Student: The target is a hemerythrin-like domain-containing protein from Nocardioides: MERSTERDLLEELRRHRAELRESMGALEDALAAPAAADRSRWAQRVQAALSEVSGDFRAHIDITEGPRGLYGDVLRTSPRLSGAVDGLTREHALIGDQTDQLLTRLAAPDLNSDVDAVRREGTALLGRLVRHRQRGSDLVFEAYEFDIGGET

The starting nanobody, numbered sequentially along its chain, is: QVQLVESGGSLVQPGGSLRLSCAASGRTLSIYDVGWFRQAPGKEREFVAAISWTGSVTNYADSAKGRFTLSRDNTKNTVYLQMNSLKPDDTAVYYCAAGRNLNRLSSPDSYSYWGQGTQVTVSS

Predicted complex (target, then binder):
Amino acid sequence: MERSTERDLLEELRRHRAELRESMGALEDALAAPAAADRSRWAQRVQAALSEVSGDFRAHIDITEGPRGLYGDVLRTSPRLSGAVDGLTREHALIGDQTDQLLTRLAAPDLNSDVDAVRREGTALLGRLVRHRQRGSDLVFEAYEFDIGGET
Amino acid sequence: QVQLVESGGSLVQPGGSLRLSCAASGRTLSIYDVGWFRQAPGKEREFVAAISWTGSVTNYADSAKGRFTLSRDNTKNTVYLQMNSLKPDDTAVYYCAAGRNLNRLSSPDSYSYWGQGTQVTVSS
Repeated sequence: MERSTERDLLEELRRHRAELRESMGALEDALAAPAAADRSRWAQRVQAALSEVSGDFRAHIDITEGPRGLYGDVLRTSPRLSGAVDGLTREHALIGDQTDQLLTRLAAPDLNSDVDAVRREGTALLGRLVRHRQRGSDLVFEAYEFDIGGET
Repeated sequence: QVQLVESGGSLVQPGGSLRLSCAASGRTLSIYDVGWFRQAPGKEREFVAAISWTGSVTNYADSAKGRFTLSRDNTKNTVYLQMNSLKPDDTAVYYCAAGRNLNRLSSPDSYSYWGQGTQVTVSS
């Protein structure tokens, strides 16, 4: 019973991690695409890709911080990991704020975008997500001796 | 799945104030953007105000700016719309709505879950 519930959470986490990796890749591709011919179309494509990252990241927060989520289970079985859980939770807020700020910038009606600035901010966001996912993988291994899977 | 229930609608005099609540159950609102919309009889639903899931972004219709204030309390799983300086033109059924993956907080098509509505009537 309880091992079945733990497996369900870990399998759901694995699925959400894979979805987020995919949307992160799409954002990376959109940021790297040429902008010179049509800055507005470039910005629209970046905005769409970033929206997918935001949705996937929100789903990740739900499965980790939500009711009956992974972090509650980690703290129940391994209370010594509370510092790591707190750190990951703080990263959720910081990444969320960064994502919202960039989306708001991209949604401006008269796009006064500096393409290089958006690329720098988007690349920084992706870097934070990569490091966040690594720390999450480390937490799962520490709590369950389980390799959640290849995101490094 | 999120279930949304609005409350706080009533009859008030012009110049009065009301606070509407949007309480959620089933899932936490902390991962959803929340919007308020209103519909008067015979009119199309119109955007009033929205707050992003982080709380860092808010958007108000021109008719609401300076008079209405959004806030969210994730510990109570609730979003509030404080309405001040109410006018007869504010009379409508007010709906809250929740959604994810939004880049247009003012569009009703961006919201997946809707409440039943609460009636606000502003009359002498």

Tutor: Every structure here, and every verdict on whether a change helps, harms or preserves binding, is computed rather than measured.

Student: What do Y32P and W53I do to the nanobody?

Tutor: Predicted binding is greatly reduced, with no reliable placement on the target. Tyr32 only grazes the target's Arg58, but Trp53 in CDR2 rests against Arg58, Ile61 and Gly96 and hydrogen-bonds to Asp100. Isoleucine lacks that broad ring and its donor, while proline may distort CDR1.

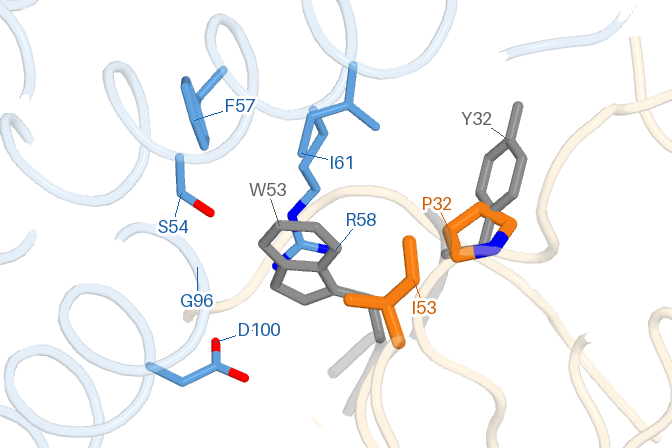
W53I and Y32P are overlaid on the starting pose near target Arg58, Ile61 and Asp100, with old side chains gray, new ones orange and target residues blue. Here and below, any dashes link polar atoms that lie close in one sampled model; only those that persist from model to model count as bonds in the text.

Student: How about R27W with D33H?

Tutor: Predicted affinity falls sharply, and the binding mode becomes uncertain. The changes remove two CDR1 salt bridges, from Arg27 to target Asp62 and from Asp33 to target Arg58. Either loss could be responsible.

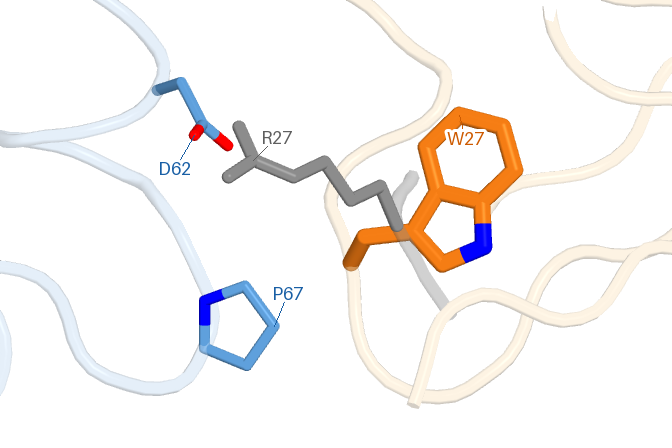
R27W is shown beside target Asp62 and Pro67.

Student: And I31L with G99D?

Tutor: Predicted binding is essentially unchanged, so the starting design remains the current lead. Like isoleucine, Leu31 touches target Ile61 and Asp62 and makes a backbone hydrogen bond to Arg58, though it loses the packing against that arginine. Position 99 still only brushes Arg58, while the binder's Asn101 gains contact with target Gly55.

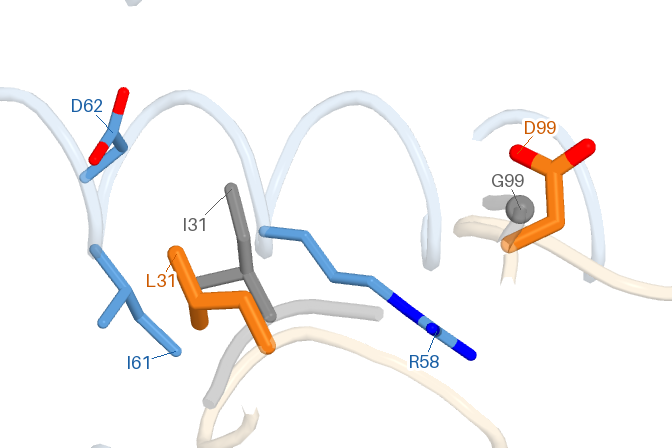
I31L and G99D appear with target Arg58, Ile61 and Asp62.

Student: What happens with S52A, W53E and T54N?

Tutor: This mutant comes out far behind in the prediction, without a dependable pose. All three original residues hydrogen-bond to target Asp100. Alanine cannot, and glutamate replaces an aromatic ring with a charge that Asp100 may repel.

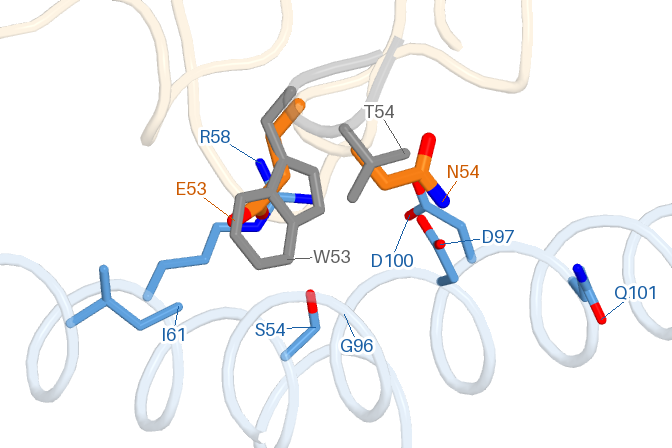
W53E and T54N are superimposed on the starting pose near target Arg58, Gly96 and Asp100.

Student: What about G99M and N101F in CDR3?

Tutor: They are predicted to impair binding, and the docking is uncertain. Both original residues merely skim target Arg58, so lost contacts do not explain this.

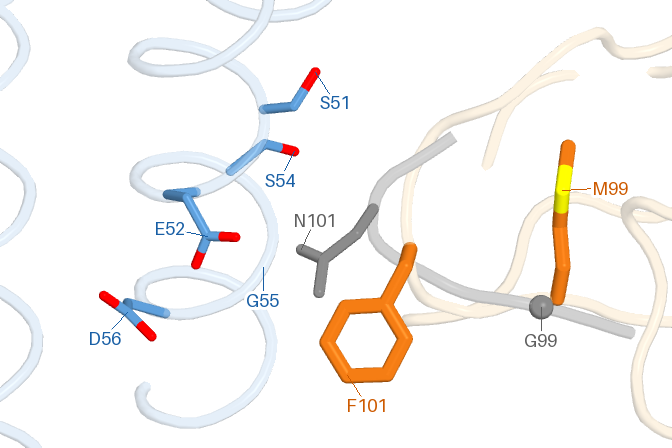
N101F and G99M are drawn with target Ser51, Glu52 and Gly55.

Student: And I31Y with N101Y?

Tutor: Predicted affinity drops steeply, and no trustworthy complex emerges. Ile31 nestles against target Arg58, Ile61 and Asp62, where tyrosine may be too bulky, although the second ring at 101 could also contribute.

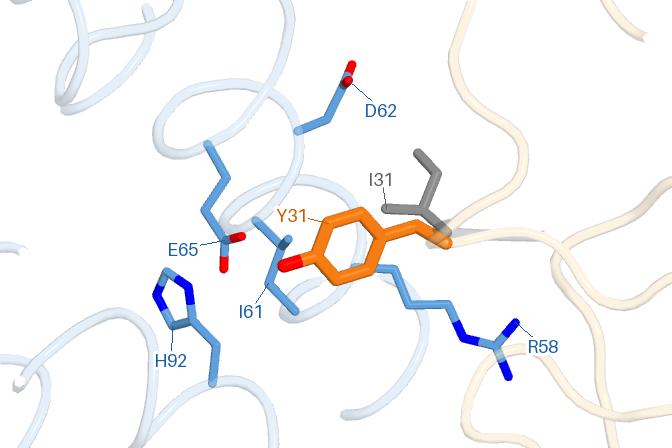
I31Y is overlaid on the starting pose beside target Arg58, Ile61 and Asp62.

Student: How do I31W and D33K fare?

Tutor: Predicted binding is much reduced, with no clear pose. Lysine puts a positive charge where Asp33 pairs with target Arg58, probably turning attraction into repulsion. Tryptophan may also overfill Ile31's space.

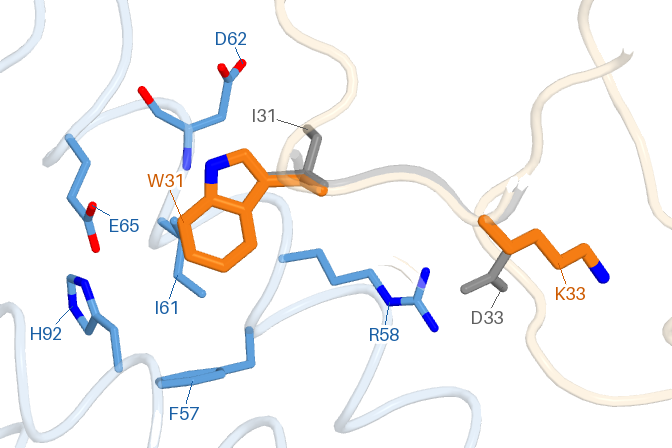
I31W and D33K are placed on the starting pose near target Arg58, Ile61 and Asp62.

Student: What do T54K and N103A do?

Tutor: Predicted affinity rises, and this mutant becomes the current lead. Lys54 gives up threonine's hydrogen bond to target Asp100, but lies along Gly96, Asp97 and Asp100 and forms a salt bridge with Asp97. A long, positive side chain plausibly suits this acidic stretch of helix. Ala103 scarcely meets the target, much like the asparagine, but its share cannot be separated.

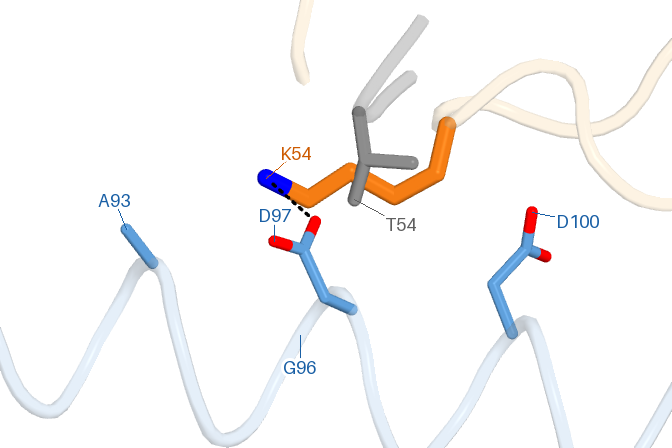
T54K is shown with target Gly96, Asp97 and Asp100.

Student: What if R100L, L102W and S107N are added?

Tutor: Predicted binding is greatly improved, and all three are carried forward. Arg100's salt bridge to target Asp62 and contact with Ala59 disappear, while Leu100 stays against Arg58 and adds a backbone hydrogen bond to it. Trp102 touches the target only lightly, and position 107 makes no lasting contact. The binder's Asn101 now hydrogen-bonds to target Glu52, and its Ala103 meets target Ala48, suggesting that CDR3 settles better as a whole.

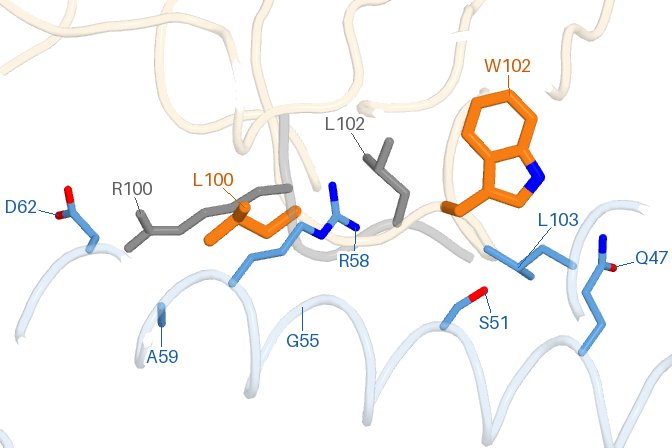
R100L and L102W appear with target Ser51, Arg58 and Asp62.

Student: And R27F, N101E and R104L?

Tutor: They come out far behind the current lead in the prediction. Phe27 loses arginine's salt bridge to target Asp62 and its contact with Pro67. Glu101 loses the hydrogen bond to target Glu52, which may repel it, and the binder's Ala103 lets go of target Ala48 and Ser51. Position 104 has no stable contact either way.

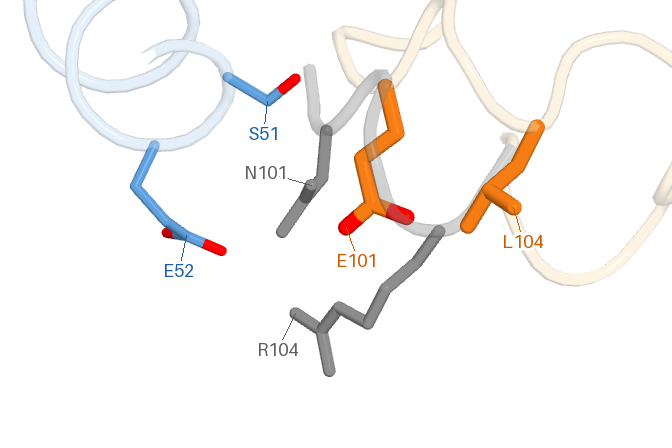
N101E and R104L are drawn with target Ser51 and Glu52.

Student: What about R104L with S106A and S110A?

Tutor: Predicted binding is about the same, so the current lead stays. None of these positions engages the target steadily, before or after. That points to R27F, N101E or both as the previous mutant's likely problem.

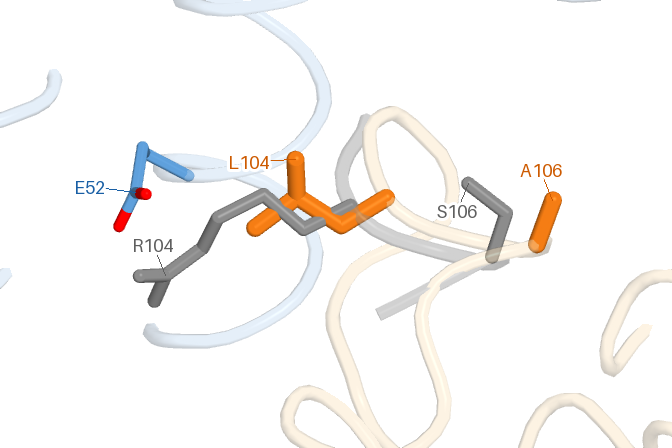
R104L and S106A are shown with target Glu52.

Student: How do S56G, V57I and W102F compare?

Tutor: Predicted affinity falls. Ser56 hydrogen-bonds to target Asp100 and Thr104, whereas glycine offers only a backbone bond to Asp100. Ile57 keeps valine's contacts with target Leu103 and Thr104. Phe102 loses tryptophan's light contacts, and the binder's Ala103 again leaves target Ala48 and Ser51, so either loop may be responsible.

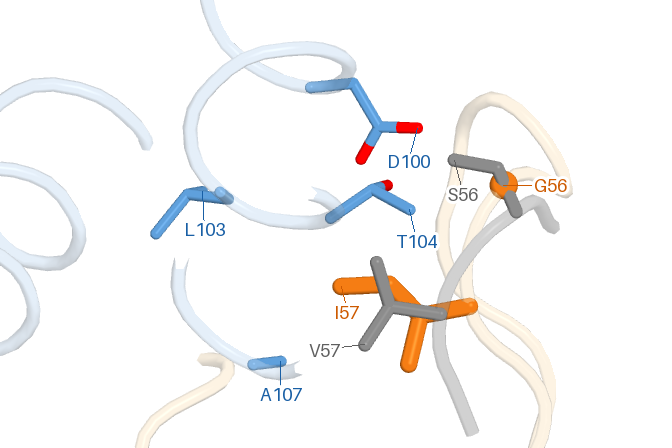
V57I and S56G appear with target Asp100, Leu103 and Thr104.

Student: And S110A with S112D?

Tutor: Predicted binding holds roughly level, and neither change is kept. Both CDR3 positions lack persistent target contacts with either side chain.

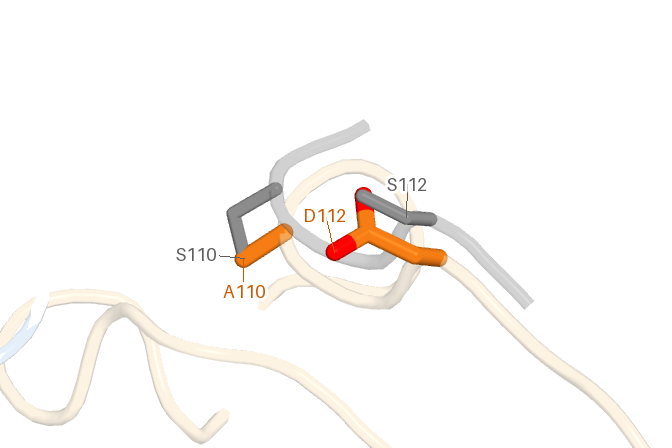
S110A and S112D are shown with no target residue close enough to draw.

Student: What comes of W53Y, G99D and L100M?

Tutor: They are predicted to impair binding severely, leaving the pose unresolved. Tyrosine may not cover target Arg58, Ile61 and Gly96 as Trp53 does, and methionine may fit Arg58 less well than Leu100. G99D is tolerated in an earlier mutant, though with a different CDR3.

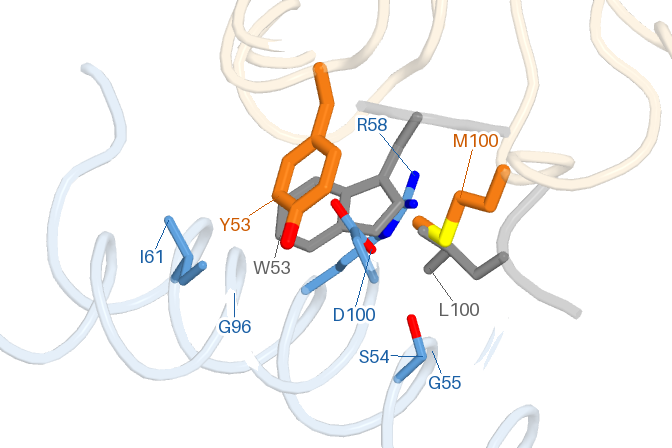
W53Y and L100M are drawn with target Arg58, Ile61 and Gly96.

Student: What about D33Q, S52D and L100M?

Tutor: Predicted affinity falls a long way, with no convincing placement. Glutamine lacks Asp33's charge for target Arg58, and Asp52 puts an acid where serine bonds to target Asp100. Both look unfavorable, so methionine's own effect remains unknown.

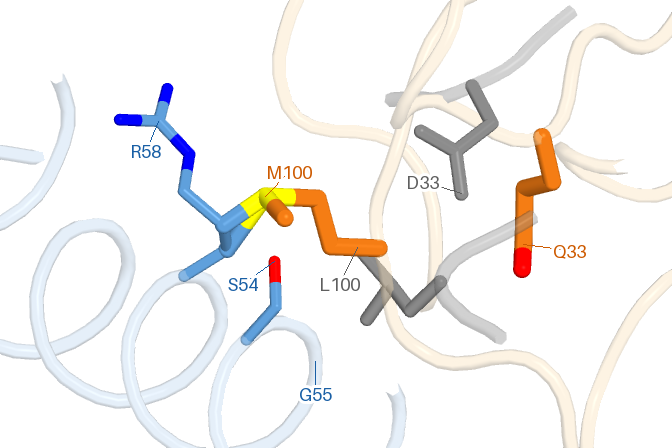
L100M and D33Q appear with target Ser54, Gly55 and Arg58.

Student: And I31R with L100I?

Tutor: Predicted binding is strongly reduced, and the arrangement is uncertain. Ile31 and Leu100 both hold target Arg58 through packing and backbone hydrogen bonds. A new arginine could repel it, while isoleucine's branching near the backbone may disturb the fit at 100.

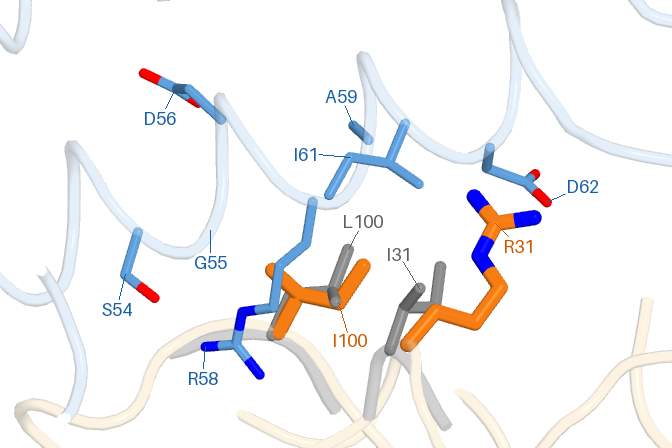
I31R and L100I are overlaid on the current lead's pose near target Arg58, Ile61 and Asp62.

Student: Which design is best overall?

Tutor: The one carrying T54K, R100L, L102W, N103A and S107N comes out far ahead of the start in the prediction, with a confidently modelled interface: QVQLVESGGSLVQPGGSLRLSCAASGRTLSIYDVGWFRQAPGKEREFVAAISWKGSVTNYADSAKGRFTLSRDNTKNTVYLQMNSLKPDDTAVYYCAAGLNWARLSNPDSYSYWGQGTQVTVSS

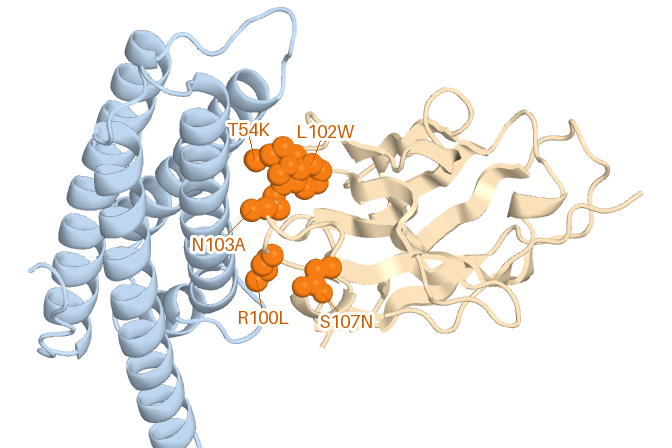
The whole final complex shows the target in pale blue, the binder in pale orange and the changed side chains as orange spheres.

Student: So what does this target want from a binder?

Tutor: The predictions favor surrounding target Arg58 with an acid at binder position 33, tryptophan at 53 and medium aliphatic residues, namely isoleucine or leucine at 31 and leucine at 100. They favor positive charges at 27 and 54 for target Asp62 and Asp97, and small hydroxyl side chains at 52 and 56 for target Asp100. Around these, the binder's Val57 covers target Leu103 and Thr104, its neutral Asn101 bonds to Glu52, and its small Ala103 fits against Ala48 and Ser51.

They disfavor placing like charges opposite target Arg58, Asp100 or Glu52, putting large rings at binder positions 27, 31 or 101, and replacing Trp53. Because the changes come in groups, each single-position preference remains an inference.